Mutating a minibinder against the nuclease SfsA

The target was the archaeal DNA/RNA nuclease SfsA.

Target sequence: MEELGKVEELKDEVRWGRSRMDHLLKNSRGEVVLIEVKGCTLTRDGVALFPDAPTERGRRHLEELIRAEEKGMRAAVIFLVFRQDSRCFLPNGETDPAFEEVFFRALSRGVEIYPLLFSFNGEEVLYLRRLPLCSETK

Starting binder sequence: MFKIRPKLLYLLLFAFKKNPEKGKKFAKKFVDGNFTEESEDELKNFVKDAIKEKKLSKKEIREEFERALVRVYIIKYQ

Computed backbone of the complex, before any changes:
């Protein structure tokens, strides 16, 4: 992934503010990137949706990532999308309007969003491709 | 595009937790296409005690699986 750069260090379970984030990455460009990972198993009509139920924790994590950007650190969320029929990604505003609000605010503040598509064929997990946000497709 | 058996990802998650640099080396062998039967045996031996010692809940296994999957992805596409 060119956006993250060549990785020199990758730490797990890093405390940031009041939360524990999944990774902290240092790259060869001297950048530090704080990374949150979320699994996504809900897809409706080709749209991968997160969350599948209201999530105060997910909203809190996004707010912490926004604060990291405000302090000059890069922050990213990686969505692991496990429904092969997904063509793009959006936050699930019908289920969690508060998460949707924070999601778009995070995006506007520079938090990077990487939806990654996977499938499972009964024997292997396959990475297929990166998905766009549905707002970016025509 | 890459593919990985869940059993291998399970071994890698314990390797990453036990020793991040060794976990990275095993994962790099895998993504570079240099992961042999000897590599797998070496990995199994490296993590067998960690697997015996650590009892992970269903939620913890899922979260560690996801983190390990992201690590493999990042190493592959850096």
């Amino acid at each position: 992934m060119e956006e993250l750069g060549k990785v020199e260090e990758l730490k797990d379970e890093v405390r940031w503010g009041r939360s524990r984030m999944d990774h902290l990455l240092k790259n060869s460009r001297g950048e530090v990137v704080l990374i949150e990972v979320k699994g996504c198993t809900l897809t409706r009509d080709g749209v991968a949706l997160f969350p599948d139920a209201p999530t105060e924790r997910g909203r809190r994590h996004l707010e912490e990532l926004i604060r990291a950007e405000e302090k000059g650190m890069r922050a990213a969320v990686i969505f692991l999308v496990f429904r092969q029929d997904s063509r793009c990604f959006l936050p699930n505003g019908e289920t969690d309007p508060a998460f949707e609000e924070v999601f778009f605010r995070a995006l506007s503040r520079g938090v990077e969003i990487y939806p990654l598509l996977f499938s499972f064929n009964g024997e292997e997990v396959l990475y297929l491709r990166r998905l766009p946000l549905c707002s970016e497709t025509k | 595009m890459f593919k990985i058996r869940p059993k291998l990802l399970y071994l890698l998650l314990f390797a990453f937790k036990k020793n991040p640099e060794k976990g990275k080396k095993f994962a790099k062998k895998f993504v570079d296409g240099n992961f042999t039967e000897e590599s797998e045996d070496e990995l199994k031996n490296f993590v067998k005690d960690a697997i015996k010692e650590k009892k992970l809940s269903k939620k913890e296994i899922r979260e560690e699986f996801e983190r390990a999957l992201v690590r493999v992805y990042i190493i592959k596409y850096q």

No affinity measurements lie behind this account; all structures and binding outcomes are predictions.

The first design carried L69F. In the binder's C-terminal helix, L69 lay against target F82, F118 and V125. For this variant, we'd expect binding to be far weaker than the starting binder's. The complex could not be modelled reliably, but the ring may have been too bulky for the space leucine filled.

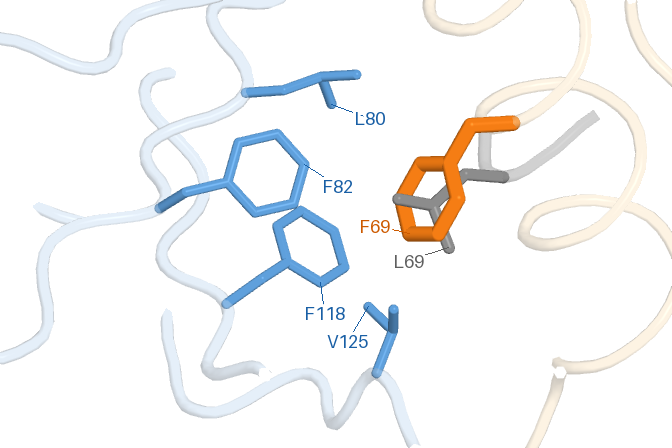
L69F beside target L80, F82, F118 and V125, with the old side chain gray, the new one orange and target residues blue. Each close-up shows one of several predicted models, with close polar atoms joined by dashes; the text follows the consensus of the predictions, so the two can differ.

Y77R changed a tyrosine near the end of that helix, which rested on target Y127 and made a backbone hydrogen bond with target M1. The mutation was a predicted loss for binding. Arginine still hydrogen-bonded to M1 but no longer touched Y127, suggesting that the aromatic contact had been useful.

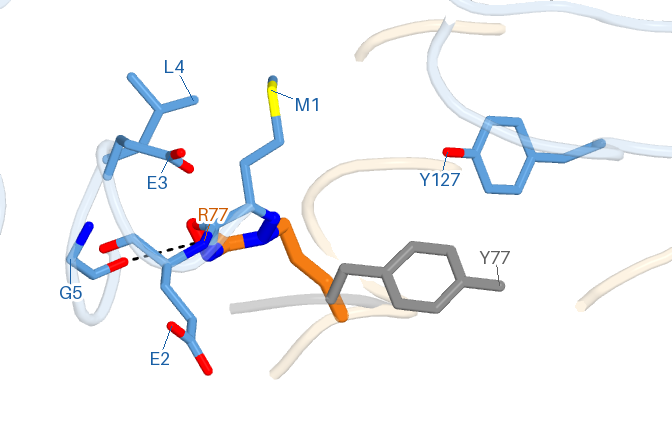
Y77R with target M1, L4 and Y127.

F2I altered the binder's N-terminal loop, where F2 met target Y127 through both its ring and a backbone hydrogen bond. The F2I form was predicted to grip the target less tightly. The hydrogen bond survived, but the side-chain contact went, as did that between binder M1 and target L128. Isoleucine, which branches close to the backbone, may have fitted awkwardly here.

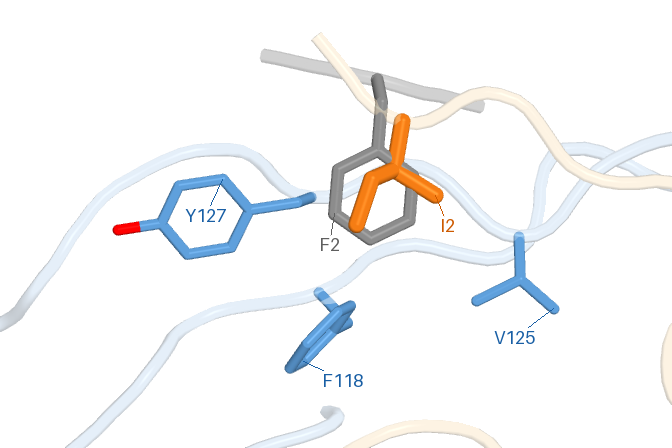
F2I with target F118, V125 and Y127.

The next design was R5L+R67I. On the binder's short strand, R5 touched target E124, while helical R67 lay against target H23 and formed salt bridges with E13 and D22. When the pair was introduced, predicted binding declined sharply. Leucine only grazed target E123 and E124, and isoleucine retained just a contact with D22. Stripping a positive charge from this acidic patch was a likely cause, although the two mutations were not separated.

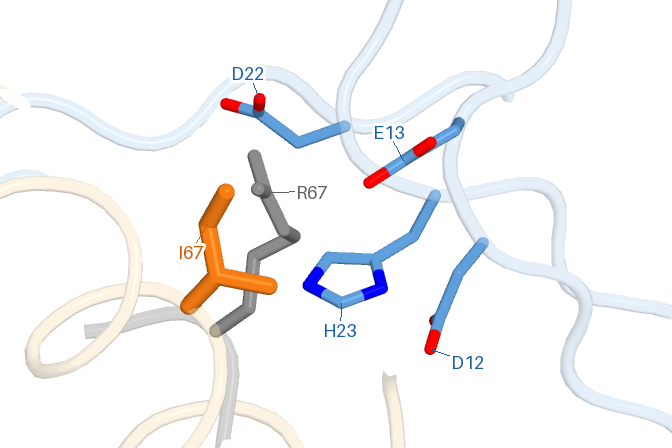
R67I with target D12, E13, D22 and H23.

Q78I replaced the binder's last residue, which hydrogen-bonded to the backbone of target V7. Under this mutation, computed affinity went down steeply. Isoleucine nestled against target L4, K6 and V7 but had no polar side-chain group to make the bond, and binder R67 lost its salt bridge to target E13. The added nonpolar contact apparently could not compensate.

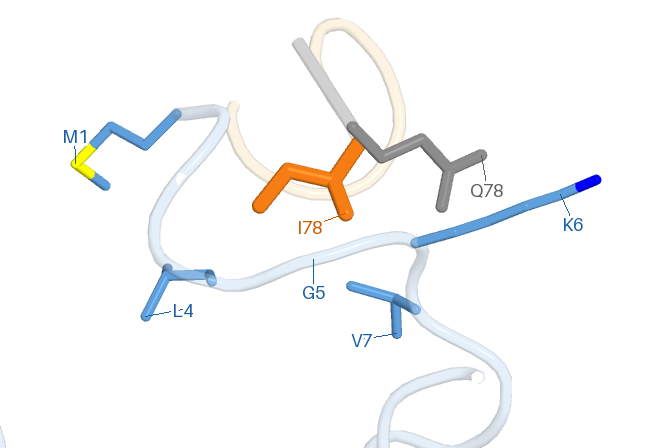
Q78I with target L4, K6 and V7.

K59V removed a positive charge in the C-terminal helix that sat near the likewise positive R57 of the target. We'd expect binding on par with the starting binder's. Valine made no lasting contact with the target, and any repulsion it relieved was probably small. The mutation was not kept.

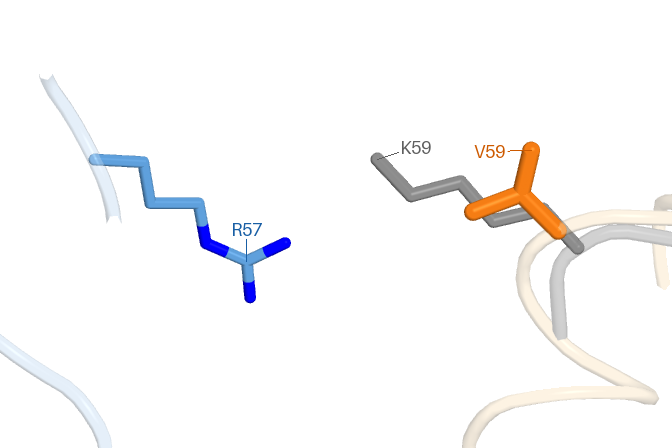
K59V with target R57.

R67A+Y73V shortened two side chains on the same helix: the arginine that paired with target E13 and D22, and a tyrosine lying against target M1, L116 and Y127. The combination was a large predicted loss for binding. No dependable binding arrangement emerged, so the damage could not be apportioned, though losing both salt bridges and aromatic packing would plausibly be costly.

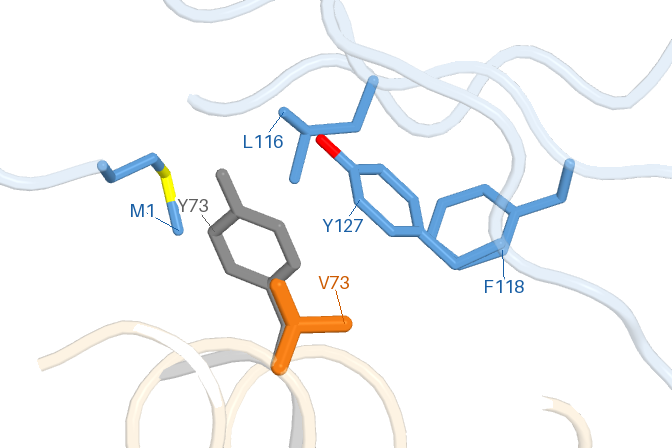
Y73V with target M1, L116, F118 and Y127.

F2Y added a hydroxyl to the loop phenylalanine that rested on target Y127. This form was predicted to hold the target much less tightly. Its placement on the target was too uncertain for contacts to explain the result; perhaps the hydroxyl lacked room or a polar partner.

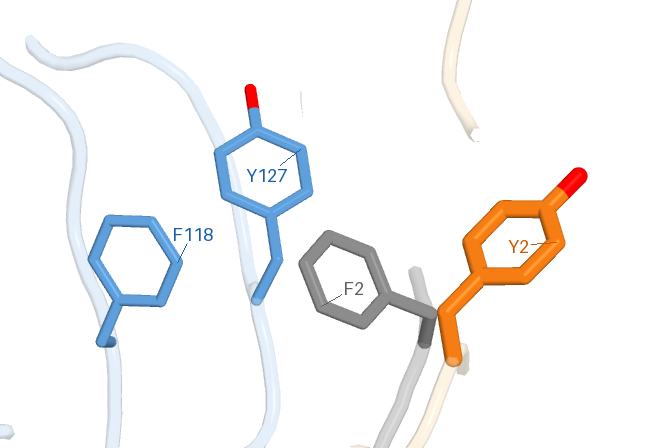
F2Y with target F118 and Y127.

F2L+E64Q changed the same neighbor of target Y127, together with a helix glutamate close to the similarly charged target E13. With both introduced, predicted binding improved, and this design became the running best. Leucine preserved the backbone bond to Y127 without the side-chain contact, while glutamine hydrogen-bonded to E13. Turning a repulsion into a hydrogen bond offered a reasonable explanation, but neither mutation was tried alone.

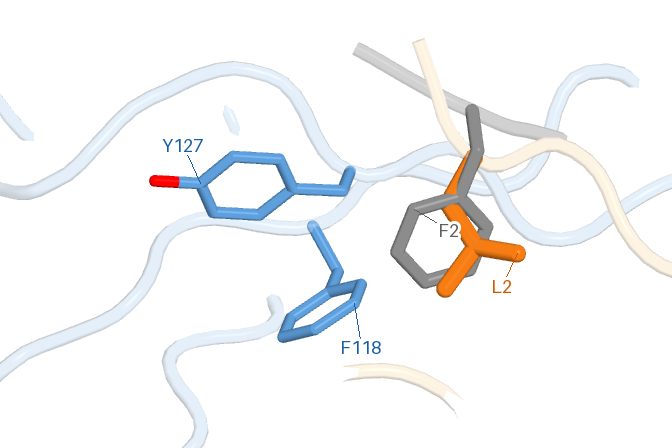
F2L with target F118 and Y127.

Q64T then replaced the glutamine that bonded to target E13. Modelled affinity went down relative to the running best. Threonine made no persistent target contact, probably because it was too short to reach E13. Being neutral and polar thus seemed insufficient at this position.

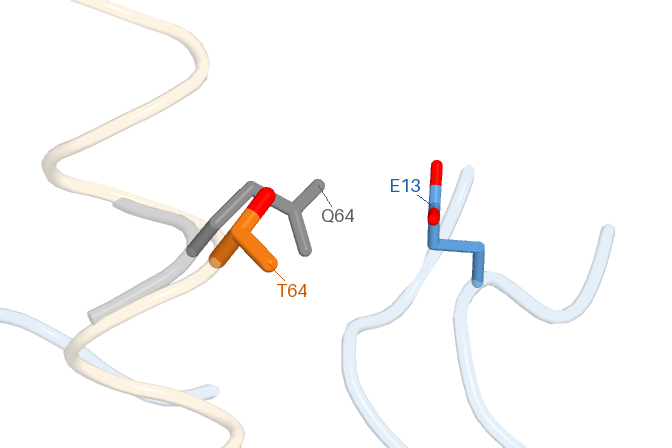
Q64T with target E13.

F65Y modified the adjacent helix residue, which had no regular contact with the target. We'd expect this variant to bind about as well as the running best. Tyrosine merely brushed target V125, presumably too lightly to matter, and F65 was retained.

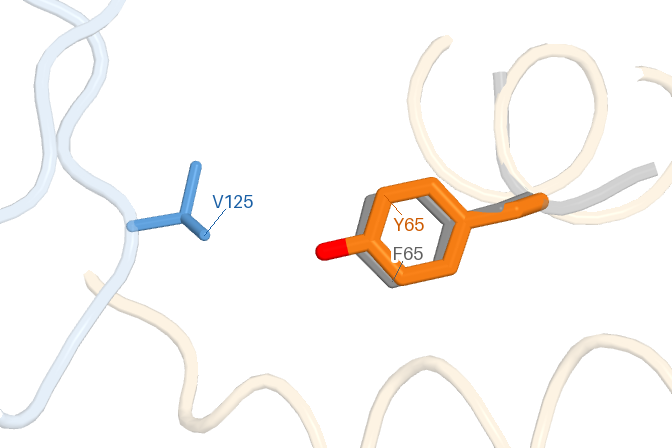
F65Y with target V125.

E66K+Y77V reversed the charge of a helix residue touching target L80 and shrank the tyrosine that contacted target M1 and Y127. The pair was a heavy predicted loss for binding. Lysine still touched L80, whereas valine lost both Y127 and the backbone bond to M1. This echoed Y77R, although the lysine may also have contributed.

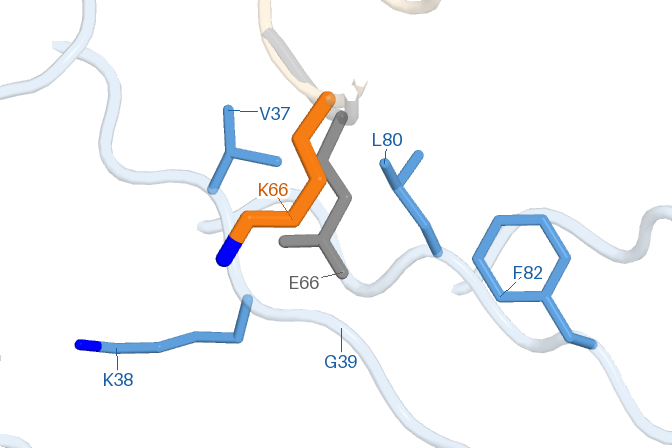
E66K with target V37, G39, L80 and F82.

P6A changed a proline at the start of the binder's first helix, in contact with target F120. The P6A form was predicted to grip more tightly and became the running best, carrying F2L+E64Q with it. Alanine kept the F120 contact and added a backbone hydrogen bond with target E123, while binder L9 and F65 came against target V125. Proline lacks an amide hydrogen, so replacing it probably allowed the backbone to donate this bond.

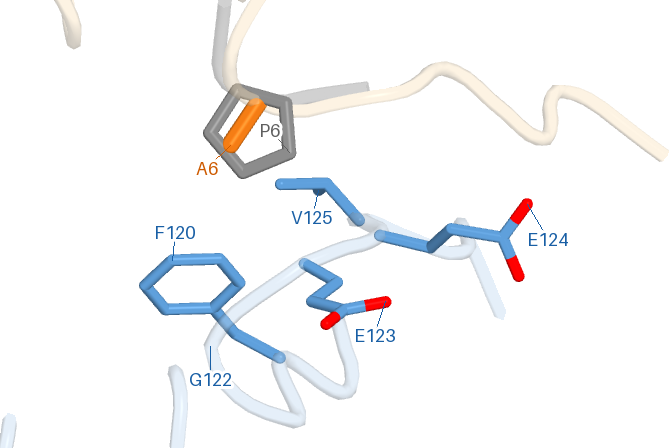
P6A with target F120, E123 and V125.

L69V+Q78M altered the leucine among target F82, F118 and V125 and the terminal glutamine bonded to target V7. When these entered the running best, predicted binding fell markedly. Valine no longer reached F82, and methionine lay against target M1, L4 and V7 without the hydrogen bond. Binder E63 and Q64 also lost their polar links to target R57 and E13, respectively. Either mutation could have been responsible, since both positions had already proved sensitive.

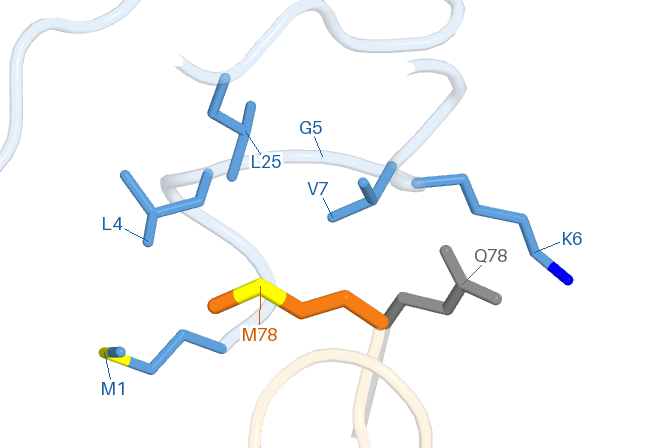
Q78M with target M1, L4 and V7.

E66F put a ring in place of the helix glutamate that touched target L80. Under E66F, computed affinity went up, and the mutation joined the running best. Phenylalanine spread across target G39, L80 and F82. This nonpolar surface likely suited an aromatic ring better than a carboxylate, which is costly to remove from water.

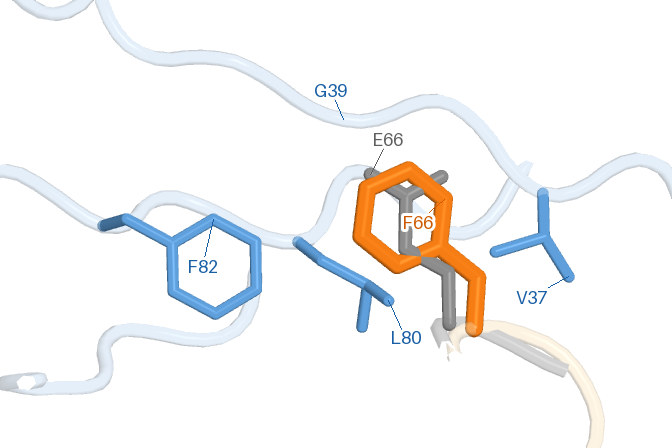
E66F with target G39, L80 and F82.

L2M changed the loop leucine whose backbone bonded to target Y127. We'd expect binding comparable to the running best's. Methionine kept that bond and added side-chain contact with Y127, but binder K3 lost a salt bridge to target E124. The effects may have cancelled, and leucine stayed.

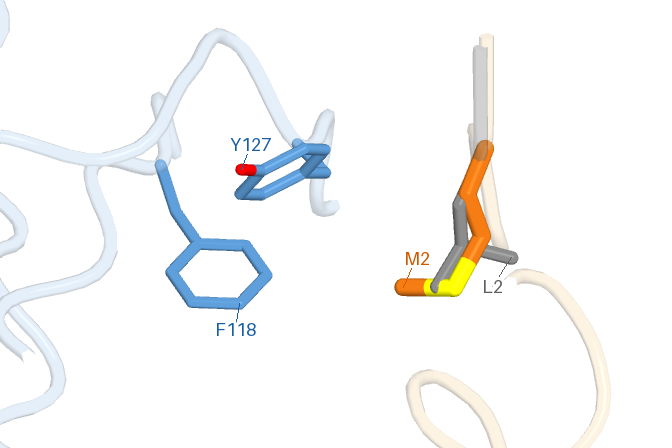
L2M with target F118 and Y127.

The best design overall was therefore F2L+P6A+E64Q+E66F, predicted to bind far better than the starting binder, with a confidently modelled interface.

Final binder sequence: MLKIRAKLLYLLLFAFKKNPEKGKKFAKKFVDGNFTEESEDELKNFVKDAIKEKKLSKKEIREQFFRALVRVYIIKYQ

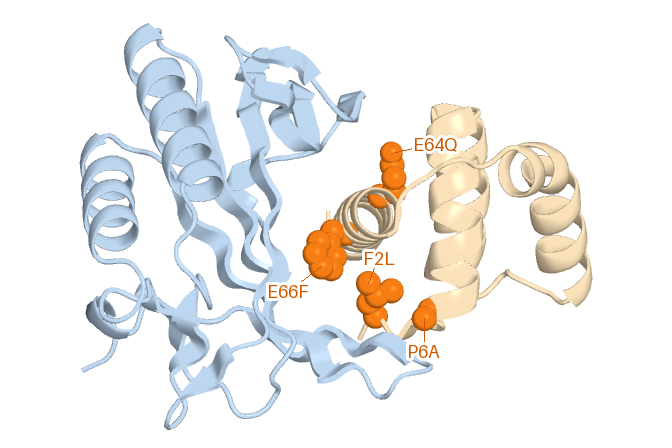
The final complex, with the target pale blue, the binder pale orange and the mutated side chains as orange spheres.

The predictions favor a binder that lays nonpolar helix residues across the target's strands. Phenylalanine suited binder position 66, over target L80 and F82, and leucine suited 69, beside target F82, F118 and V125. Binder V70, Y73 and I74 extended this surface, though none was tested alone, and Y77 supplied an aromatic partner for target Y127.

Around this core, they favor polar side chains with enough reach: arginine at binder position 67 for target E13 and D22, glutamine at 64 for E13, and glutamine at 78 for the V7 backbone. Binder E63 and R71 added untested salt bridges to target R57 and D12. At the N-terminus, binder positions 2, 4 and 6 made backbone bonds with target Y127, V125 and E123, with leucine or methionine preferred at 2 and alanine at 6.

The predictions argue against isoleucine or tyrosine at binder position 2, proline at 6, threonine at 64, phenylalanine at 69, and trading the ring at 77 or the polar groups at 67 and 78 for other contacts. The substitutions tried at 59 and 65 made little difference.